Tuning an antibody Fv against the oxaloacetate decarboxylase alpha chain

The target sequence, from the oxaloacetate decarboxylase alpha chain: MSKVKTEILGPVISDFLKYEATPQTRVAVAADTGTKAGKFVEYPLRGKKLLALTDEADGKVVVQPLNCIIDLSKVADADVKAATTGKTLDALKKEGDAYGIVYQGTPIA

The starting antibody Fv: VH: QVQLQQPGSELVRPGASVKLSCKASGYTDTGYFVHWVKQRPGQGLEWIGNIITGKGSTNYNEKFKRKATLTVDTSSNTAYMELSSLTSEDSAVYFCTVGTMEYWGQGTSVTVSS VL: DVVMTQTPLSLPVSLGDQASISCRSSQSLLHYDGVRYLHWYLQKPGQSPKLLIYKASNRESGVPDRFSGSGSGTDFTLKISRVEAEDLGVYFCSQSLYLPFTFGGGTKLEIK

The two are predicted to dock like this:
Amino acid sequence: MSKVKTEILGPVISDFLKYEATPQTRVAVAADTGTKAGKFVEYPLRGKKLLALTDEADGKVVVQPLNCIIDLSKVADADVKAATTGKTLDALKKEGDAYGIVYQGTPIA
Amino acid sequence: QVQLQQPGSELVRPGASVKLSCKASGYTDTGYFVHWVKQRPGQGLEWIGNIITGKGSTNYNEKFKRKATLTVDTSSNTAYMELSSLTSEDSAVYFCTVGTMEYWGQGTSVTVSS
Amino acid sequence: DVVMTQTPLSLPVSLGDQASISCRSSQSLLHYDGVRYLHWYLQKPGQSPKLLIYKASNRESGVPDRFSGSGSGTDFTLKISRVEAEDLGVYFCSQSLYLPFTFGGGTKLEIK
Repeated sequence: MSKVKTEILGPVISDFLKYEATPQTRVAVAADTGTKAGKFVEYPLRGKKLLALTDEADGKVVVQPLNCIIDLSKVADADVKAATTGKTLDALKKEGDAYGIVYQGTPIA
Repeated sequence: QVQLQQPGSELVRPGASVKLSCKASGYTDTGYFVHWVKQRPGQGLEWIGNIITGKGSTNYNEKFKRKATLTVDTSSNTAYMELSSLTSEDSAVYFCTVGTMEYWGQGTSVTVSS
Repeated sequence: DVVMTQTPLSLPVSLGDQASISCRSSQSLLHYDGVRYLHWYLQKPGQSPKLLIYKASNRESGVPDRFSGSGSGTDFTLKISRVEAEDLGVYFCSQSLYLPFTFGGGTKLEIK
């Protein structure tokens, strides 16, 4: 049976978002046409990159900027390293600490 | 197999504090939410708050913000809830539950008695 | 806080009866992601709650198919097609869309 989907949010949120305190803090942000879930996008309010939880629709993707647990096991290692100026998984994890974002799982080599 | 170990009961005096433990095993993730839920007879279930293991980030029900303090010890995979300034209103069973609240401990019965 | 109102408070049944329990929320639990953040638990005497139905209509692993959940954004129903003795206890609905999470007051399913 297919997972429950929303056409705005795309079909793959559970591949990346394992837990969140509340879905009410999710934010739709601008993204280039064709951006896929599992790619990092700019989160303008913070000036940092967050993981897209949905495929792009109508120029937007959904991110969770607060109090969540993100599984990186389906995210490319190169994309993880490019997501921060520190260019490491540890730098990404440190960046999430202030906002309750916990990154887990081993990125795809 | 996810298991949550809680002590069965605690007998405490009014005005004191008690620290309840919830030791998780069988969970393969390095981070997860631990939630705490209060149940008094006839009062139903009340969500107290949660904490993300590892980081210690918390969300409290405002009703319990001055009553409960949530902490974690990542090295022992144990979450704690400290209840302060105990009164008879705090006599209840306190459950821990993890993730999206699908796995529950058996609860700790706290009795506040003079 | 989102108020969760369950009816009835007590539901006496004979074994084999169909049972229906209602849960209404003071705010819509249908998020723009299309998910209804409403869950059902069964608590048997002396035990912790056990998850039965999550996200309004999905049975948790190991839950018999005689249990079904349905609902709108604010009006939800748990149905048991043929009540068995192991189904007796107190049923709670819960919501996980708004902090603080809140529970209904419970419905006691008991033998007539």

The site includes target strand residues Lys18 to Glu20, which lead through Ala21 and Thr22 to helical Pro23 and Gln24, with Arg26 nearby. It also takes in Asn67 to Ile69 and much of the stretch from Gly96 to Gln104. The light chain covers the region around target Pro23, and the heavy chain most of the rest.

Numbering is sequential along each chain and follows no antibody scheme. Each round mutates the parent, the best design so far. All structures and binding effects here come from computation, not measurement.

1. We begin with heavy-chain Asp29Ser/Phe33Lys and light-chain His31Leu. Asp29 grazes target Tyr19 and Gln104, Phe33 lies against target Tyr19, Glu20, Ala21 and Ile69, and His31 hydrogen-bonds to the backbone of target Pro23. This form is predicted to grip the target far less tightly, so the parent stays. No reliable pose emerges. Placing a charge on the largely nonpolar surface under Phe33 is a plausible cause, but the mutations cannot be separated.

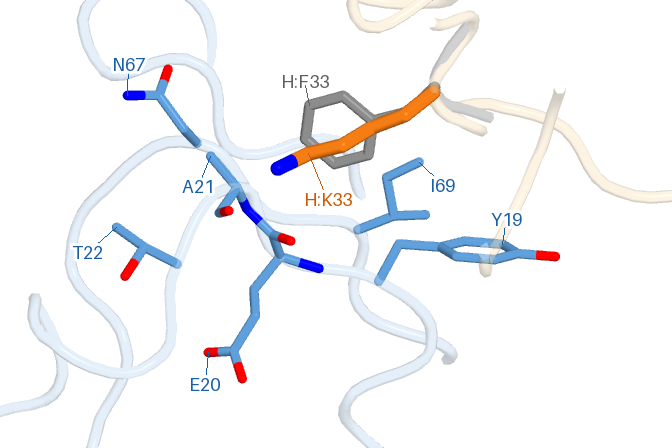
Heavy-chain Phe33Lys laid onto the parent's pose, with the old side chain gray, the new one orange, and target residues including Tyr19, Ala21 and Ile69 blue. Here and below, any dashes link polar atoms that lie close in one sampled model; the text follows the consensus of the predictions, so the two can differ.

2. Light-chain His31Phe replaces the CDR-L1 histidine that rests on target Pro23 and bonds to its backbone. In this variant, the predicted hold is essentially unchanged, and we keep the parent. Phenylalanine meets target Pro23 and Gln24, so packing may compensate for the lost hydrogen bond.

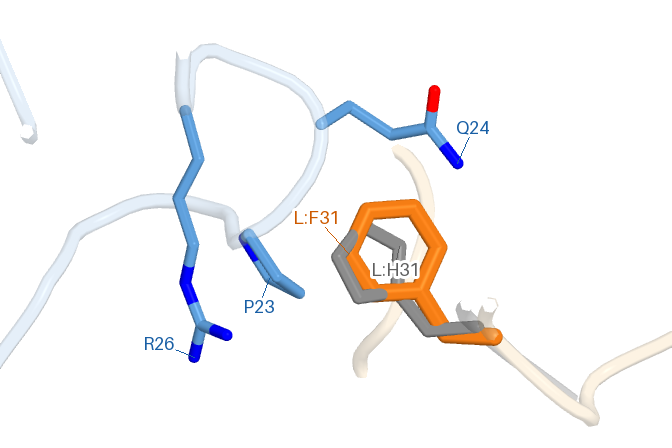
Light-chain His31Phe beside target Pro23, Gln24 and Arg26.

3. Heavy-chain Thr100Tyr changes a CDR-H3 residue that touches target Tyr19. It leaves the modelled hold tighter than the parent's and is carried forward. Tyrosine keeps that contact and hydrogen-bonds to the backbone of target Lys18, while heavy-chain Ile52 picks up target Val102. The likely advantage is reach: the ring packs while delivering a hydroxyl to the strand.

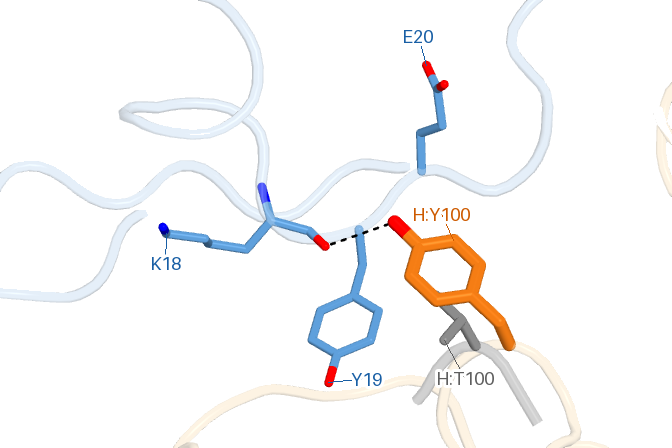
Heavy-chain Thr100Tyr beside target Lys18, Tyr19 and Glu20.

4. Heavy-chain Gly99Thr comes with light-chain Gly34Asp/Leu99Tyr. Gly99 brushes target Tyr19, Gly34 has no lasting contact, and Leu99 sits on target Thr22. This form is predicted to grip far less tightly and is dropped. Thr99 gains a backbone hydrogen bond to target Tyr19, the new tyrosine stays on Thr22, and Asp34 remains unengaged. However, the pose shifts: heavy-chain Tyr100 reaches target Lys5, while heavy-chain contacts with target Glu20, Ile69 and Gln104 are lost. The rearrangement may cost more than the new bonds repay.

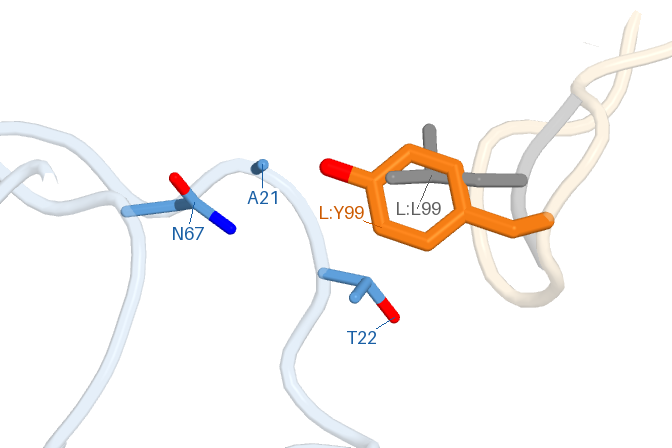
Light-chain Leu99Tyr beside target Ala21, Thr22 and Asn67.

5. Next is heavy-chain Thr30Leu/Lys55His. Thr30 hydrogen-bonds to target Gln104, and Lys55 lies along target Asp97 and Val102. In this variant, the computed hold is weaker, so the parent stands. Leucine only skims Gln104, while histidine keeps both contacts and adds a hydrogen bond to Asp97. With one bond traded for another, the contacts do not explain the decline.

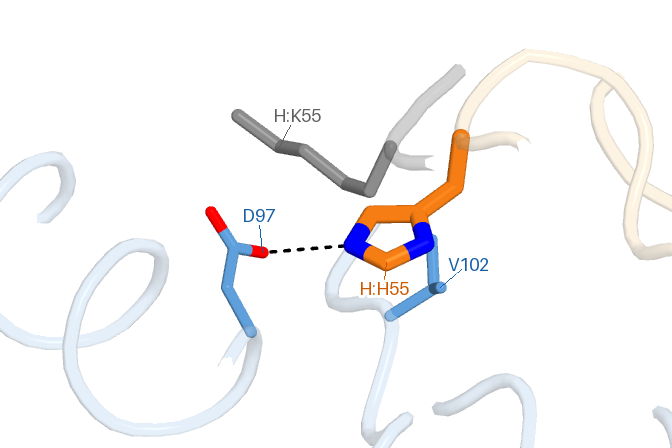
Heavy-chain Lys55His beside target Asp97 and Val102.

6. Heavy-chain Lys55Asn is paired with light-chain His31Phe. Lys55 touches target Asp97 and Val102, and His31 in this parent bonds to target Gln24 as well as the Pro23 backbone. The pair leaves the predicted hold tighter, giving a new parent. Asn55 retains only Val102, and Phe31 covers Pro23 and Gln24. Since His31Phe was neutral in round 2, Asn55 is the likelier contributor, although the parent differed then. A short, neutral side chain may be cheaper to immobilize and desolvate here.

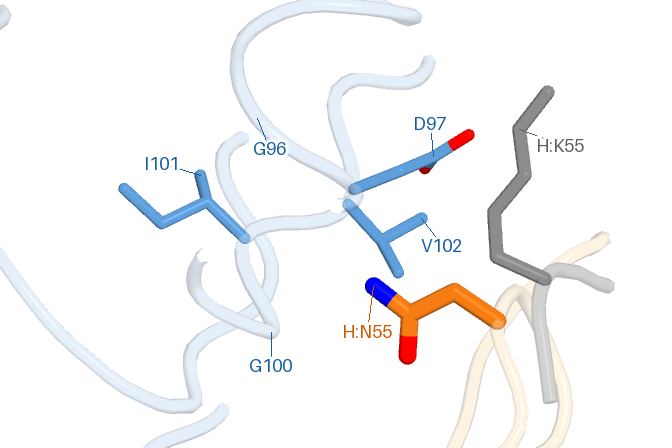
Heavy-chain Lys55Asn near target Asp97, Ile101 and Val102.

7. Heavy-chain Tyr32Arg replaces a CDR-H1 ring that leans on target Tyr19. The Tyr32Arg form is expected to grip less tightly and is set aside. Arginine exchanges the packing for a hydrogen bond to Tyr19, which may not pay for partly burying a flexible, charged group.

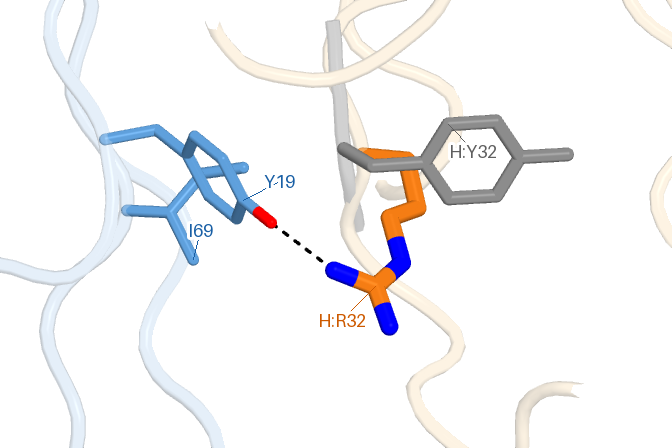
Heavy-chain Tyr32Arg beside target Tyr19 and Ile69.

8. Heavy-chain Thr30Glu/Ser57Tyr joins light-chain Glu60Phe. Thr30 bonds to target Gln104, Ser57 just reaches target Asn67 and Gly100, and Glu60 forms a salt bridge with target Lys5. In this variant, the predicted hold is about the same, and the parent remains. Tyr57 spreads over target Asn67, Ala98, Tyr99 and Gly100, Glu30 touches Gln104 without the bond, and the salt bridge disappears. The effects may cancel, or each may be small.

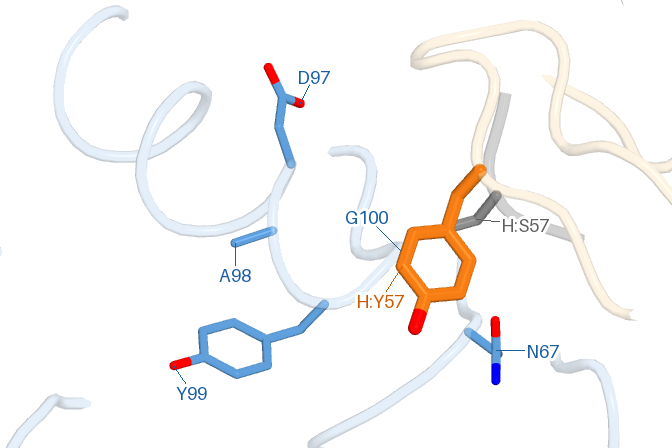
Heavy-chain Ser57Tyr in the triple mutant, near target Asn67 and Asp97 to Gly100.

9. Heavy-chain Ser57Tyr now appears alone, replacing the serine that grazes target Asn67 and Gly100. It leaves the modelled hold much as it was and is not adopted. The ring makes the same broad contact, and heavy-chain Asn55 gains target Asp97 and a bond to the Ile101 backbone, while heavy-chain Tyr32 leaves target Tyr19. More contact need not mean better predicted binding.

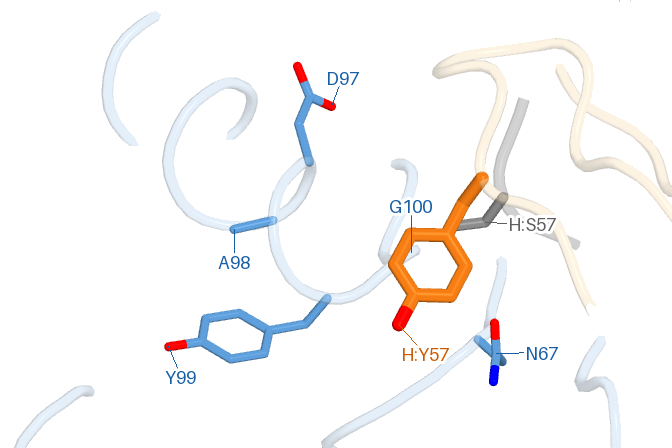
Heavy-chain Ser57Tyr alone, near target Asn67 and Asp97 to Gly100.

10. Heavy-chain Phe33Trp and light-chain Leu99Phe enlarge two contact residues. Phe33 covers target Tyr19 to Ala21 and Ile69, and Leu99 meets target Thr22. This form is predicted to grip far less tightly and is discarded. Tryptophan reaches target Asn67 but loses Glu20 and Ile69, Phe99 adds target Ala21, and heavy-chain Ile52 comes off target Asn67 and Gly100. Crowding by either new ring is a reasonable inference.

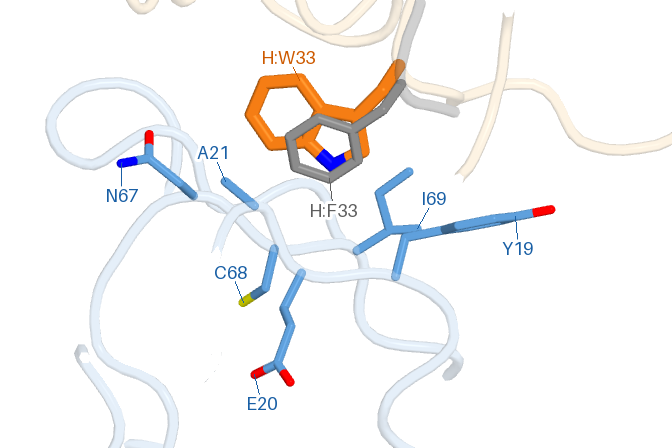
Heavy-chain Phe33Trp among target Tyr19 to Ala21 and Asn67 to Ile69.

11. Consider heavy-chain Gly31Ala/Ser57Leu/Gly99Lys. The Gly31 backbone bonds to target Gln104, Ser57 skims target Asn67 and Gly100, and Gly99 brushes target Tyr19. In this variant, the computed hold is much weaker, so we keep the parent. Ala31, Leu57 and Lys99 touch target Val102, Gly100 and Tyr19 respectively. The backbone bond is gone, and heavy-chain Tyr32 and Asn55 lose Tyr19 and Val102. A long, charged residue at position 99 may be hard to accommodate, though its effect is not isolated.

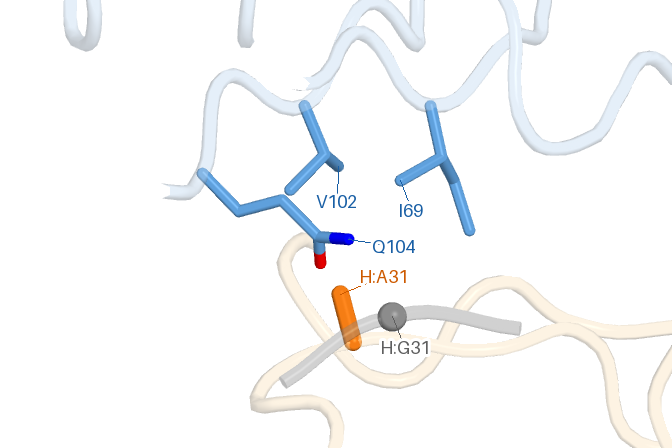
Heavy-chain Gly31Ala beside target Ile69, Val102 and Gln104.

12. Heavy-chain Gly26Ala/Tyr100Thr comes with light-chain Phe31Ile. Gly26 grazes the target's N-terminus, and Phe31 covers target Pro23 and Gln24. Tyr100 here contacts target Ile8, Leu9, Lys18 and Tyr19 and bonds to the Lys18 and Glu20 backbone. The mutations leave the predicted hold looser and are dropped. Thr100 keeps only Tyr19, Ile31 scarcely reaches Pro23, and Ala26 has no stable contact. Round 3 suggests that losing the tyrosine explains at least part of this.

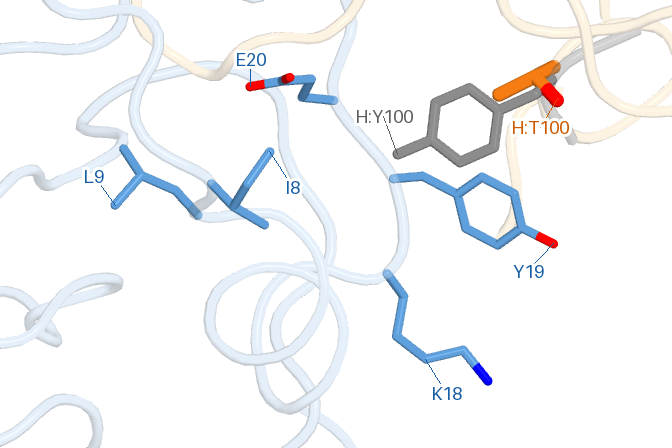
Heavy-chain Tyr100Thr near target Ile8, Leu9 and Lys18 to Glu20.

13. Heavy-chain Gly31Ala/Ser57Tyr/Gly99Asn again alters the glycine bonded to target Gln104, the serine near target Asn67 and Gly100, and the glycine near target Tyr19. This form is predicted to grip more tightly and becomes the parent. Ala31 keeps the backbone bond and adds target Ile69 and Val102. Tyr57 covers target Asn67 and Ala98 to Gly100. Asn99 both packs against and hydrogen-bonds to target Tyr19, which heavy-chain Tyr32 releases. Tyr57 alone was neutral, so the gain probably needs Ala31, Asn99 or both, compact residues that may fill gaps left by glycine.

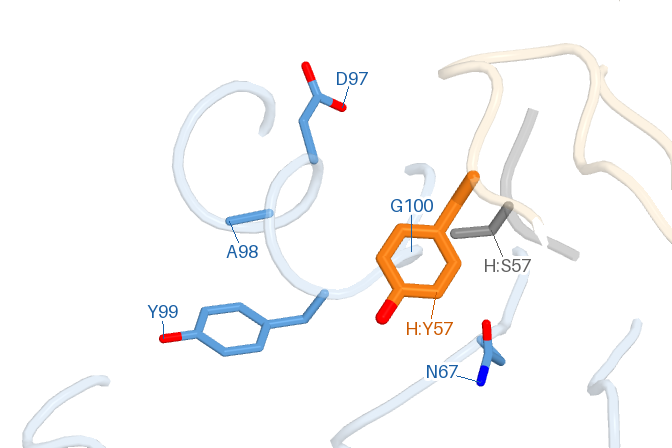
Heavy-chain Ser57Tyr beside target Asn67, Ala98, Tyr99 and Gly100.

14. Heavy-chain Thr30Glu is combined with light-chain Glu60Phe. Thr30 bonds to target Gln104, while Glu60 has no lasting contact in this parent. In this variant, the modelled hold is about unchanged, and the parent stays. Glu30 only brushes Gln104, and Phe60 remains unengaged. As in round 8, the Thr30 bond appears dispensable.

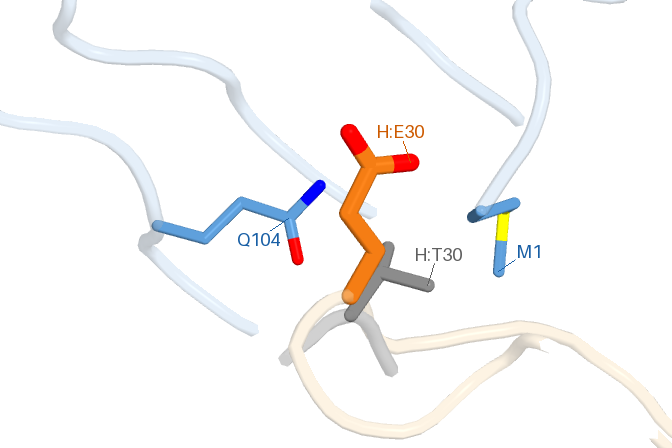
Heavy-chain Thr30Glu near target Met1 and Gln104.

15. Heavy-chain Phe33Leu/Ile52Pro changes two nonpolar residues. Phe33 contacts target Tyr19 to Ala21, Cys68 and Ile69, and Ile52 contacts target Asn67, Ile69 and Gly100. The pair leaves the predicted hold far looser and is not kept. Both replacements make only glancing contact, and heavy-chain Thr30 and Asn59 lose their bonds to target Gln104 and Asn67. Leucine probably underfills the space, and proline may also distort CDR-H2.

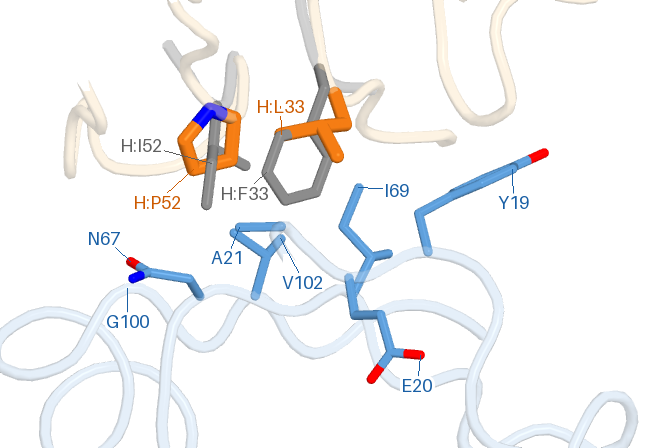
Heavy-chain Phe33Leu/Ile52Pro near target Tyr19, Asn67, Ile69 and Val102.

The best design comes from round 13 and is predicted to bind far better than the start, with a confidently modelled interface. It carries heavy-chain Gly31Ala/Lys55Asn/Ser57Tyr/Gly99Asn/Thr100Tyr and light-chain His31Phe.

Its sequence: VH: QVQLQQPGSELVRPGASVKLSCKASGYTDTAYFVHWVKQRPGQGLEWIGNIITGNGYTNYNEKFKRKATLTVDTSSNTAYMELSSLTSEDSAVYFCTVNYMEYWGQGTSVTVSS VL: DVVMTQTPLSLPVSLGDQASISCRSSQSLLFYDGVRYLHWYLQKPGQSPKLLIYKASNRESGVPDRFSGSGSGTDFTLKISRVEAEDLGVYFCSQSLYLPFTFGGGTKLEIK

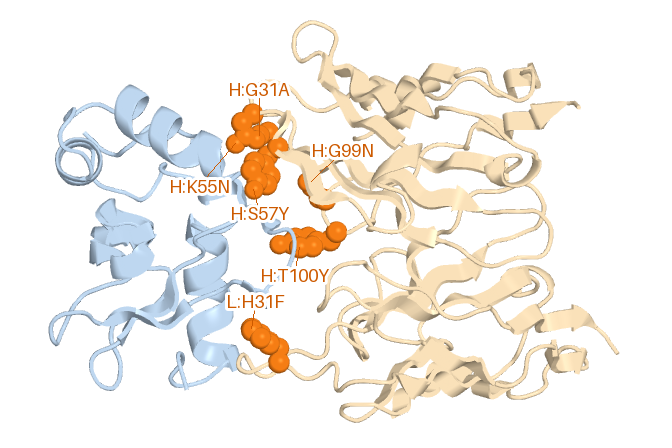
The final complex, with the target pale blue, the binder pale orange, and side chains that differ from the start as orange spheres.

What does this target want? The predictions favor aromatic packing around its Tyr19 strand. Heavy-chain Tyr100, which also bonds to the target backbone, is the one gain shown by a single mutation. Heavy-chain Phe33 and Ile52 appear to form the nonpolar center over target Ile69. Every variant replacing Phe33 fares far worse, though each carries other mutations.

Around that center, the predictions favor compact, neutral heavy-chain residues, supported only in combination: Ala31 against target Ile69 and Val102, Asn55 by Asp97 and Val102, and Asn99 on Tyr19. Heavy-chain Tyr57 and light-chain Phe31 fit but bring no gain alone. The favored light chain keeps Leu97, Tyr98 and Leu99 over target Thr22 to Gln24, and Asp33 paired with target Arg26.

The predictions argue against arginine at heavy-chain 32. Less certainly, because other mutations accompany them, they disfavor lysine or threonine at heavy-chain 99, proline at heavy-chain 52 and aromatic rings at light-chain 99. Added contacts seem to help only when the central packing is preserved.